Interviewer: The starting design is an antibody Fv against putative protein p17 from Acyrthosiphon pisum secondary endosymbiont phage 1.

Target: MMVSKKKMGRPSKLTVSLEKAKAYLMGEYKTVGDVVPNIAGLACYLNISRSTIYEWSSSSNVEFSDIVEGILALQENKLLNSGLKGEFNPTITKLMLSKHGYADKQETELSGKAGGAIKTDNKISIEFIGIPQRESAN

Starting design: VH: EVQLVESGGGLVQPGGSLKLSCAASGFEVMFASMNWVRQAPGKGLEWVARITNIFYNSDTYYADSVKDRFTISRDDSKNTAYLQMNNLKTEDTAVYYCARNRLIFGRPFDYWGQGTLVTVSS VL: QTVVTQEPSLTVSPGGTVTLTCGSSTGAVTDGNYANWVQQKPGQAPRGLIGSTGNRLSGTPARFSGSLLGGKAALTLSGVQPEDEAEYYCLLFYSGVYVFGGGTKLTVL

Computed backbone of the complex, before any changes:
Amino acid sequence: MMVSKKKMGRPSKLTVSLEKAKAYLMGEYKTVGDVVPNIAGLACYLNISRSTIYEWSSSSNVEFSDIVEGILALQENKLLNSGLKGEFNPTITKLMLSKHGYADKQETELSGKAGGAIKTDNKISIEFIGIPQRESAN
Amino acid sequence: EVQLVESGGGLVQPGGSLKLSCAASGFEVMFASMNWVRQAPGKGLEWVARITNIFYNSDTYYADSVKDRFTISRDDSKNTAYLQMNNLKTEDTAVYYCARNRLIFGRPFDYWGQGTLVTVSS
Amino acid sequence: QTVVTQEPSLTVSPGGTVTLTCGSSTGAVTDGNYANWVQQKPGQAPRGLIGSTGNRLSGTPARFSGSLLGGKAALTLSGVQPEDEAEYYCLLFYSGVYVFGGGTKLTVL
């Protein structure tokens, strides 16, 4: 079959934004000065509101919601590793990790014993307590 | 529109090998968590294997029943997940489903394929 | 050996209310187990209904609700319809792996 020039109507704002969102996640967040990818940074990069990002993520658009999930995953990974290495500001790192379902606890319960012990250290005593932000529509 | 299409099932003798494919459309497998789930005839569902997205380093996890015999993998250029099954046993006879789930915030197994039958008999 | 336990079968009248439960051999089920509920009708592929304990997937009827109840995950059907006759599987997350329950056959009479 010939590749016919199916004339492109103008891509929807979501379609254009999806390609830019992929680019942001895959490395462009660094070029715009973001230390870790983040939803506010994505909103700035796409020139849209944060509420629009949440709307698109909740609208059953699998590809856009997968990009948002990737941003949150990469952010968490970088916060944990660079926080553990002492490369990030410890106060900011702790605050951001709380948004990923971690808590700062002095008397952290050692749970999951059948699965192993949870290591603690003085700067970050991290317990995974659940992820509430997935439920928020606002 | 999301679709998952399994292929590669068939008849194989015990001790043999088989490689299943799960071709995905409507999303990129490298951004998703991909799973294999099997169902022996007349039995319930059994989770088999999972591969995480690239941001969790594509880590793999296996049920104890298949560990060291099965390998889950992904080819991002073909948008396809795989299950390499080695040293097959009669108890591996099942319909094998491909399913995806989310990694953060626990979205469930939101998309399923229709399955491919693997029969291991002597 | 982690075992996830469900009632083997339950019966409910059309319009009735039924609760299916999902227990873990490791202790109380928590939100960290990301309880999933999956429906399967005879001869069909499984279909996801509920994730993260109580979050309905797109297309899941509002009569299905999920919760934690008495240390177990629970799926409650209110106003059961004849088409709800199916097998229902619970699925729990444990440190990277998932474990299915044995399934509950729901009969609507």
């Amino acid at each position: 079959m010939m590749v016919s020039k199916k004339k492109m109507g103008r891509p929807s704002k979501l379609t254009v934004s999806l390609e830019k969102a992929k680019a942001y996640l895959m490395g462009e967040y660094k070029t715009v000065g973001d230390v870790v990818p983040n939803i506010a940074g994505l909103a700035c990069y796409l020139n849209i509101s944060r509420s629009t990002i949440y709307e698109w993520s909740s609208s059953s658009n699998v590809e856009f919601s997968d990009i948002v999930e990737g941003i949150l995953a990469l952010q968490e990974n970088k916060l944990l590793n660079s926080g553990l290495k002492g490369e990030f500001n410890p106060t900011i790192t702790k605050l951001m990790l709380s948004k990923h379902g971690y808590a700062d606890k002095q008397e952290t319960e050692l749970s999951g014993k059948a699965g192993g012990a949870i290591k603690t250290d003085n700067k970050i005593s991290i317990e995974f307590i659940g992820i509430p932000q997935r439920e928020s529509a606002n | 529109e999301v679709q998952l299409v399994e292929s590669g099932g068939g008849l194989v003798q015990p001790g043999g090998s088989l490689k299943l494919s799960c071709a995905a459309s409507g999303f990129e497998v490298m951004f998703a968590s991909m799973n294999w789930v099997r169902q022996a005839p007349g039995k319930g569902l059994e989770w088999v294997a999972r591969i995480t997205n690239i941001f969790y380093n594509s880590d793999t996890y296996y049920a104890d029943s298949v560990k060291d015999r099965f390998t889950i993998s992904r080819d991002d250029s073909k948008n396809t997940a795989y299950l390499q099954m080695n040293n097959l046993k009669t108890e591996d006879t099942a319909v094998y489903y491909c399913a995806r789930n989310r990694l953060i915030f626990g979205r469930p197994f939101d998309y399923w394929g229709q399955g491919t039958l693997v029969t291991v008999s002597s | 050996q982690t075992v996830v336990t469900q009632e083997p079968s339950l019966t409910v009248s059309p319009g009735g209310t039924v609760t299916l439960t999902c227990g873990s051999s490791t202790g109380a089920v928590t939100d960290g187990n990301y309880a999933n509920w999956v429906q399967q009708k005879p001869g069909q592929a499984p279909r996801g209904l509920i994730g993260s304990t109580g979050n309905r997937l797109s297309g899941t009827p509002a009569r299905f609700s999920g919760s934690l109840l008495g240390g177990k995950a629970a799926l409650t059907l209110s106003g059961v319809q004849p088409e709800d006759e199916a097998e229902y599987y619970c699925l729990l997350f444990y440190s990277g792996v998932y474990v299915f329950g044995g399934g509950t056959k729901l009969t609507v009479l």

How does it sit?

Designer: Every structure and binding verdict here is computed, not measured. H: and L: mark the binder's heavy and light chains, each numbered sequentially; residues without a prefix belong to the target.

The heavy chain makes most of the contact, against a helical surface. H:F55 lies on L25, G70 and L74, while H:F31 and H:I54 cover M26. H:Y56 hydrogen-bonds to E76. Salt bridges join H:E28 to K22, H:R100 to D66 and H:R102 to E69. In CDR-H3, H:I104 rests against E69, L72 and A73.

Interviewer: What happens with H:F55W and H:I104W together?

Designer: The variant is predicted to bind far worse. The model cannot place it reliably. Both original side chains lie directly against the target, so tryptophan may be too bulky, but neither mutation can be blamed individually.

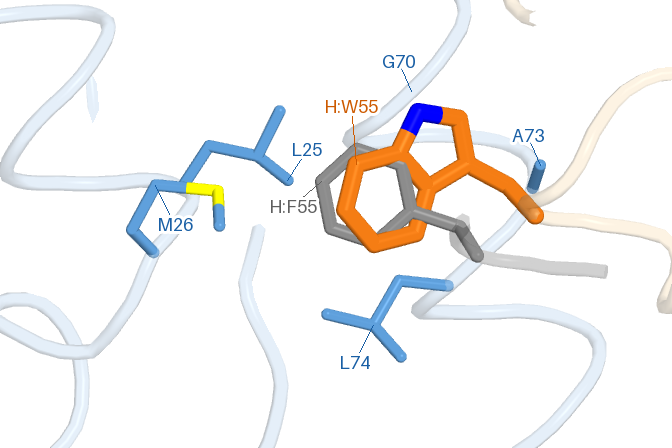
H:F55W near L25, M26, G70 and L74, with the old side chain gray, the new one orange and target residues blue. Each close-up shows one of several predicted models, with close polar atoms joined by dashes; a bond that most other predictions lack is treated as absent in the text.

Interviewer: And H:I104Y alone?

Designer: It is predicted to be neutral, so the starting design remains the incumbent. Tyrosine keeps isoleucine's packing partners and adds hydrogen bonds to E76 and H100. However, the pose moves, H:Y56 loses A73 and E76, and H:L103 loses its backbone bond to E69. Gains and losses may cancel.

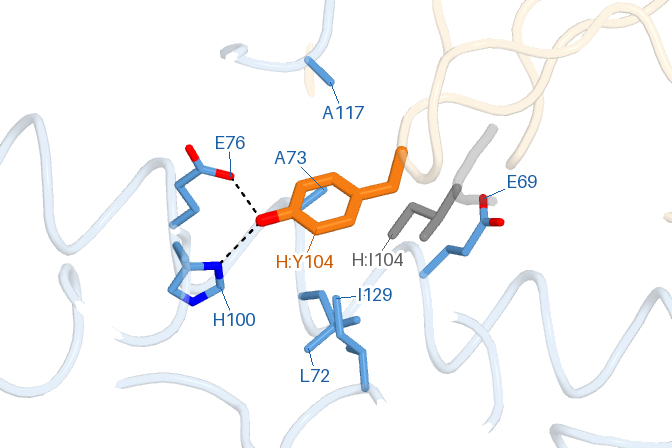
H:I104Y with target E69, L72, A73, E76 and H100.

Interviewer: What about H:L103T with H:I104Y?

Designer: This pair is predicted to improve binding and becomes the incumbent. Both positions keep their backbone bonds to E69, while tyrosine hydrogen-bonds to E76 and H100 and reaches I131. Since tyrosine alone makes little difference, threonine appears to help in its company, perhaps because a beta-branched neighbor favors a loop shape that accommodates the ring.

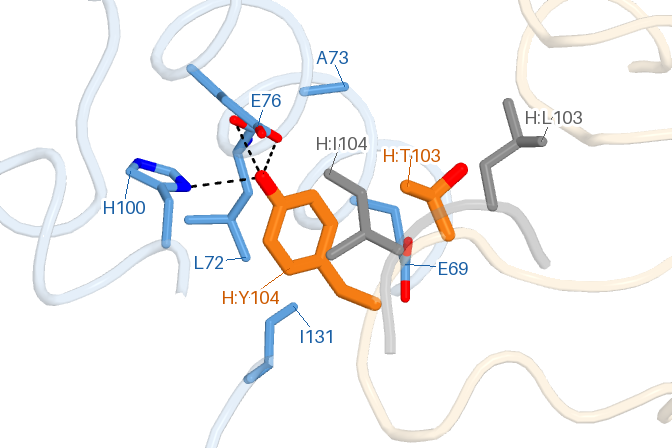
H:L103T and H:I104Y with target E69, E76, H100 and I131.

Interviewer: How does H:F105Q fare?

Designer: It gives a better predicted binder and is carried forward. Phenylalanine lies against E69 and L72, whereas glutamine only grazes I131. Those contacts do not explain the gain, though a polar amide may suit the neighborhood of acidic E69 better than a hydrophobic ring.

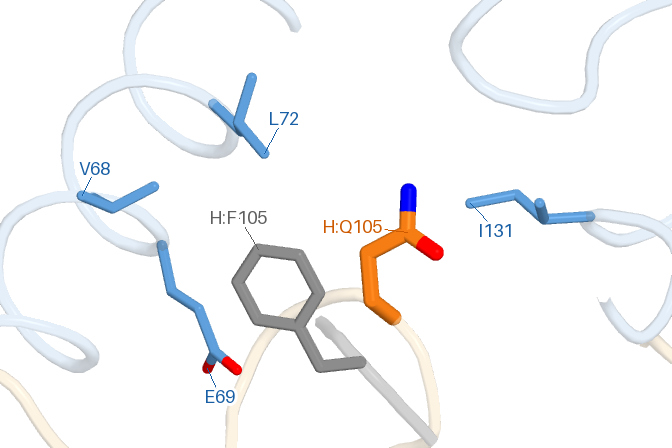
H:F105Q with target V68, E69, L72 and I131.

Interviewer: What do H:Y104F and L:N55T do?

Designer: Together they are predicted to impair binding. Phenylalanine stays against E69 and L72 but, lacking the hydroxyl, loses the hydrogen bond to H100. L:T55 brushes Q133 where asparagine has no lasting contact, and in the altered pose H:F55 loses its backbone bond to N77. The missing hydroxyl is a plausible cause, but it is not isolated.

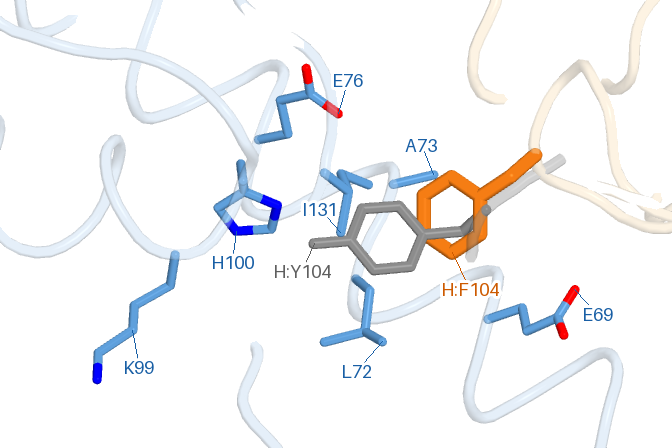
H:Y104F with target E69, L72, A73 and H100.

Interviewer: And H:S33T, in CDR-H1?

Designer: Predicted binding is about the same, and serine stays. Neither residue holds a contact with the target. The pose adjusts, with H:R102 gaining contact with S65 and H:F55 losing M26, for no evident net benefit.

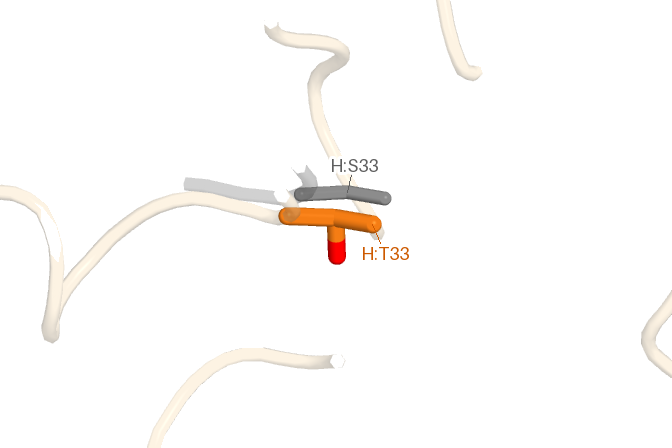
H:S33T, with no target residue near enough to draw.

Interviewer: What about H:P108Y, in CDR-H3?

Designer: It is predicted to be neutral and is not kept. Tyrosine reaches I126 and A137, which proline does not, but the binder shifts, separating H:F31 from K22 and H:F55 from M26. New packing at the edge seems to be paid for at the main site.

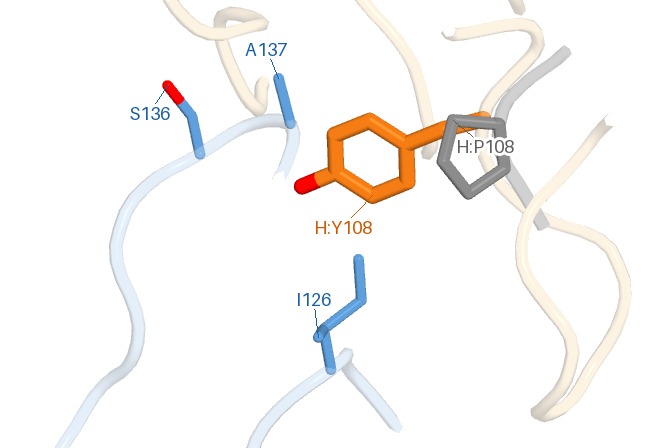
H:P108Y with target I126, S136 and A137.

Interviewer: What does L:S52H do in CDR-L2?

Designer: It makes a far poorer predicted binder. Serine just skims Q133, and with histidine no dependable pose emerges. The position may have room only for a small side chain, although such a faint contact cannot establish that.

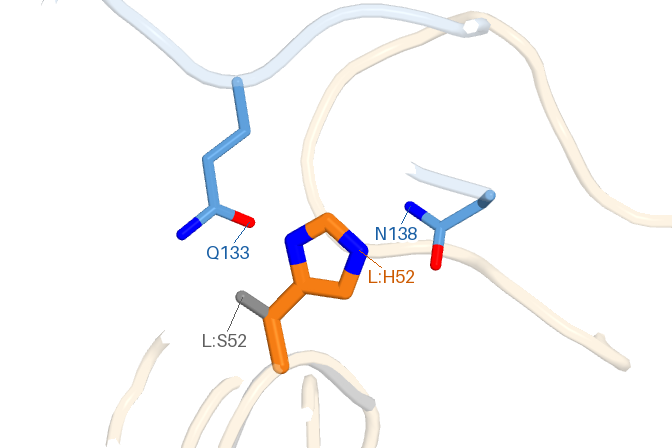
L:S52H near target Q133 and N138, with the old binder laid onto the new pose.

Interviewer: And H:Y104H?

Designer: This variant is predicted to bind worse. Histidine keeps E69 and I131 but gives up L72 and H100, bonding instead to the backbone of P132. H:I54 and H:F55 both come off M26. The shorter ring probably cannot span the site as tyrosine does in this loop.

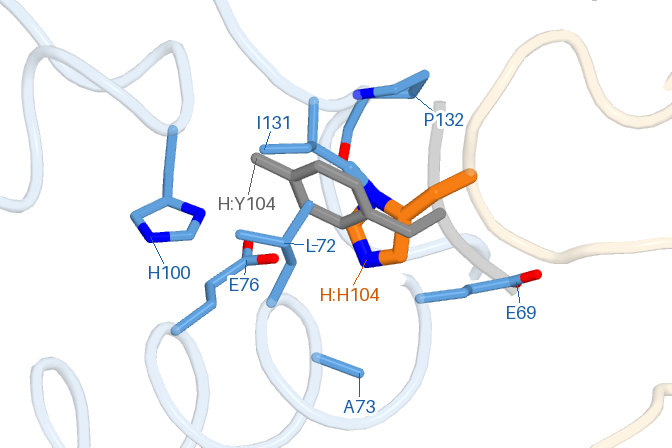
H:Y104H with target E69, L72, H100, I131 and P132.

Interviewer: How about H:F55A with H:R107V?

Designer: The pair is predicted to be strongly deleterious, leaving no trustworthy pose. In the incumbent, H:F55 covers L25, M26, G70, A73 and L74, while H:R107 has no stable partner. Alanine cannot cover that hydrophobic patch, which is the likelier explanation, but removing a positive charge near an acidic surface could also matter.

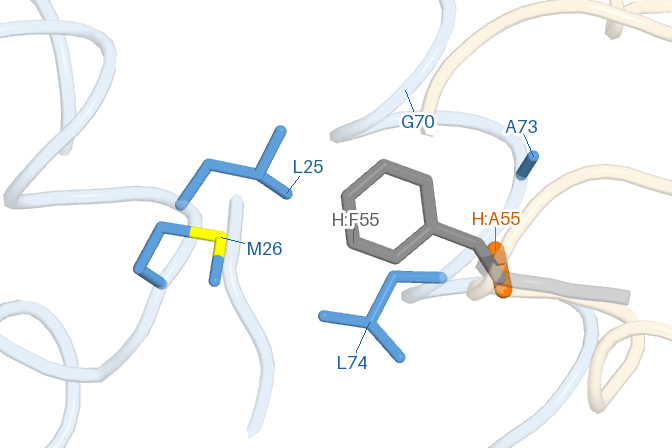
H:F55A with target L25, M26, G70, A73 and L74.

Interviewer: What comes of H:E28D with H:Y104V?

Designer: They yield a poorer predicted binder. Aspartate preserves the salt bridge to K22 and avoids glutamate's close approach to E63. Valine touches only E69, abandoning L72, H100 and I131, and the pose changes. That points toward valine being too short, without separating the two mutations.

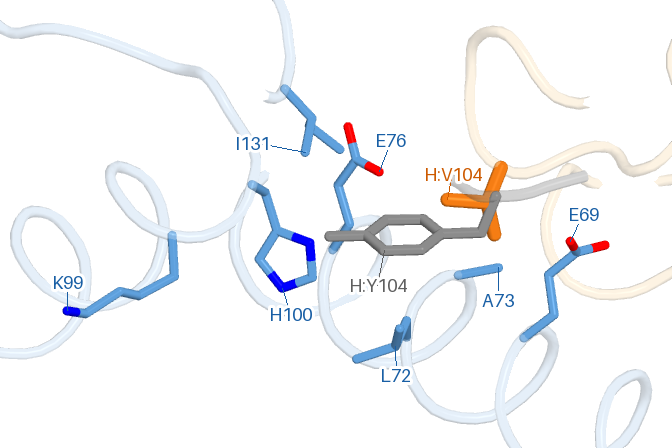
H:Y104V with target E69, L72, H100 and I131.

Interviewer: And H:F31L?

Designer: It is predicted to bind about as well, so the incumbent stands. Phenylalanine nestles against K22, M26 and I67, while leucine makes only glancing contact with D66 and I67. The ring's packing apparently matters little, or its loss is offset as H:E28 moves away from the like-charged E63.

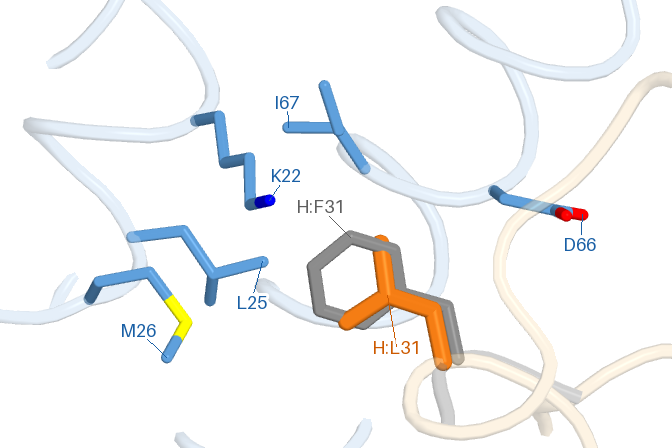
H:F31L with target K22, M26, D66 and I67.

Interviewer: What about H:Y56K with H:Y104I?

Designer: They are predicted to impair binding severely, and the model finds no convincing placement. The incumbent's H:Y56 lies against A73, A114 and G115 and bonds to E76, while H:Y104 bonds to H100. Isoleucine at 104 gives a defined pose in the starting design, so lysine or the combination is more suspect.

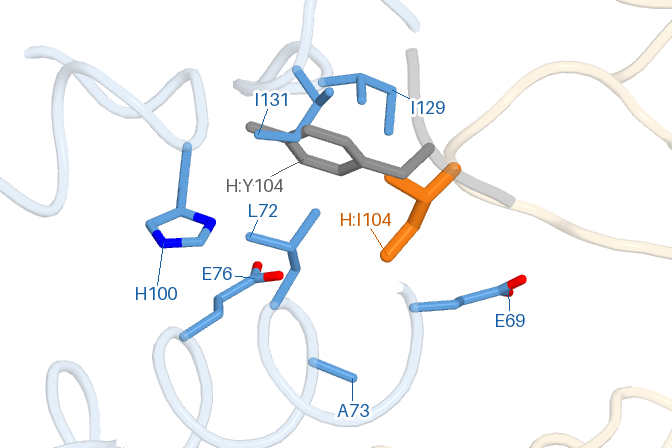
H:Y104I with target E69, L72, E76 and H100.

Interviewer: And H:Y104R by itself?

Designer: It is predicted to bind far worse, with a pose too uncertain to read. Nearby E69 and E76 might seem to invite a positive charge, but tyrosine also lies against L72, H100 and I131. A flexible, charged side chain probably suits that partly hydrophobic site poorly.

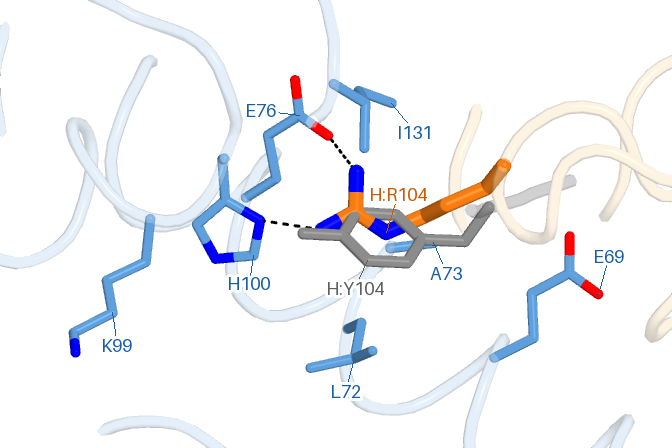
H:Y104R with target E69, L72, E76, K99 and H100.

Interviewer: How does H:Y56N do?

Designer: The mutation is predicted to be deleterious. Asparagine scarcely reaches A73 and loses tyrosine's hydrogen bonds to E76 and the A114 backbone. As the binder moves, H:F31 also leaves K22 and I67. Polarity alone seems insufficient here without the ring's reach and packing surface.

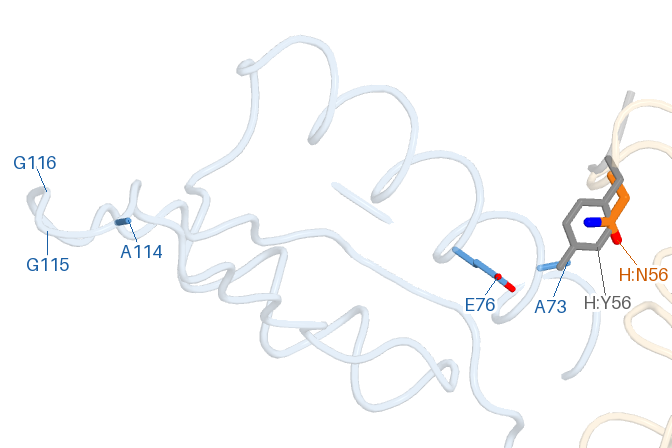
H:Y56N with target A73, E76, A114 and G115.

Interviewer: What about H:Q105P?

Designer: That is a much poorer predicted binder. Only glutamine's faint contact with I131 disappears locally, but the pose changes and H:F31 loses K22 and I67. Proline restricts the backbone and removes its amide hydrogen, so it may distort CDR-H3 beside H:Y104.

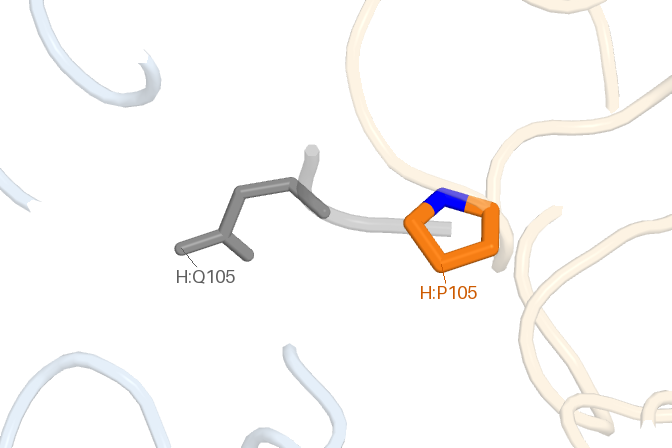
H:Q105P, with the old binder laid onto the new pose and no target residue near enough to draw.

Interviewer: And L:N33Q, in CDR-L1?

Designer: It is predicted to bind worse. Neither side chain engages the target consistently, so the effect looks indirect. L:Y34 loses F128, while H:Y104, H:Q105 and H:R107 gather against I129. Why that exchange is unfavorable is unclear from the contacts.

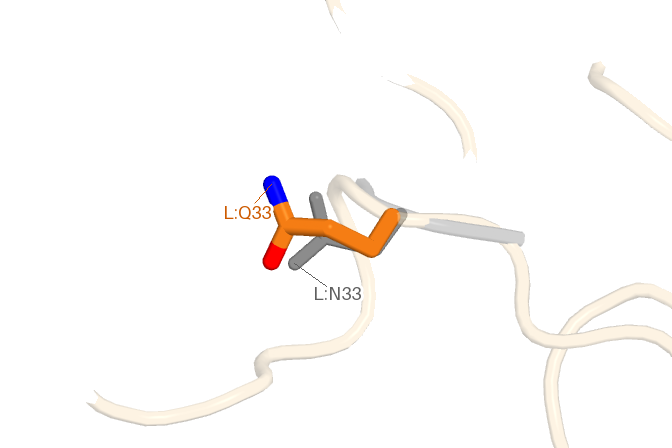
L:N33Q, with the old binder laid onto the new pose and no target residue within drawing range.

Interviewer: What does H:M30R do in CDR-H1?

Designer: It is predicted to be beneficial and joins the incumbent. Methionine has no persistent contact, and arginine sits near K22, a like charge that would ordinarily repel it. Elsewhere the pose shifts, H:Y104 gains a backbone bond to E69, and H:E28 moves clear of E63. Those changes may account for the gain; arginine's own contact does not.

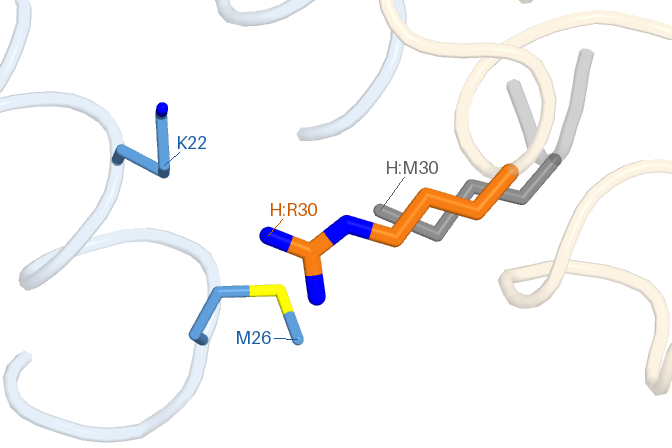
H:M30R with target K22 and M26.

Interviewer: Which design is best overall?

Designer: The one carrying H:M30R, H:L103T, H:I104Y and H:F105Q. It is predicted to bind far better than the start, with a confidently modeled interface. In this model H:Q105 hydrogen-bonds to E76 and the H100 backbone, and H:R107 forms a salt bridge with E69.

Final design: VH: EVQLVESGGGLVQPGGSLKLSCAASGFEVRFASMNWVRQAPGKGLEWVARITNIFYNSDTYYADSVKDRFTISRDDSKNTAYLQMNNLKTEDTAVYYCARNRTYQGRPFDYWGQGTLVTVSS VL: QTVVTQEPSLTVSPGGTVTLTCGSSTGAVTDGNYANWVQQKPGQAPRGLIGSTGNRLSGTPARFSGSLLGGKAALTLSGVQPEDEAEYYCLLFYSGVYVFGGGTKLTVL

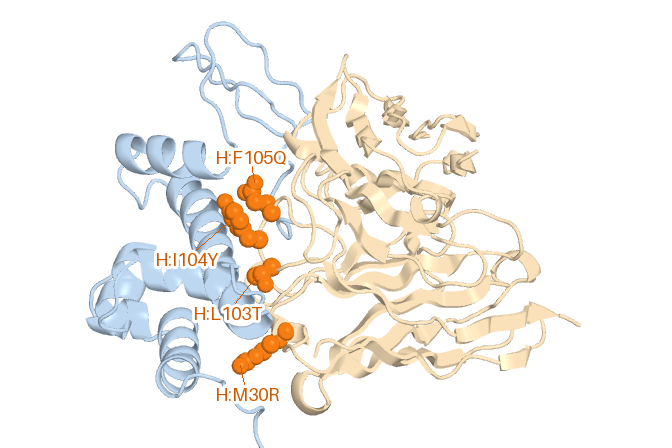
The whole final complex, with the target pale blue, the binder pale orange and side chains that differ from the start as orange spheres.

Interviewer: What does this target want from a binder?

Designer: The predictions favor aromatic packing on its helices, bordered by polar contacts. That means phenylalanine at H:55 over the patch around L25, M26 and L74, tyrosine at H:56 reaching E76, and tyrosine at H:104 between E69, L72 and H100, flanked by threonine at H:103 and glutamine at H:105. Arginines at H:100, H:102 and H:107 meet acidic D66 and E69, and an acid at H:28 meets K22, though none of these salt bridges is tested alone. Arginine at H:30 is favored, probably indirectly, and H:31 accepts leucine as well as phenylalanine.

The predictions disfavor histidine or arginine at H:104, asparagine at H:56, proline at H:105, histidine at L:52 and glutamine at L:33, along with the paired mutations that enlarge or shrink H:F55. Extra contacts bring little predicted benefit when they displace the existing heavy-chain packing.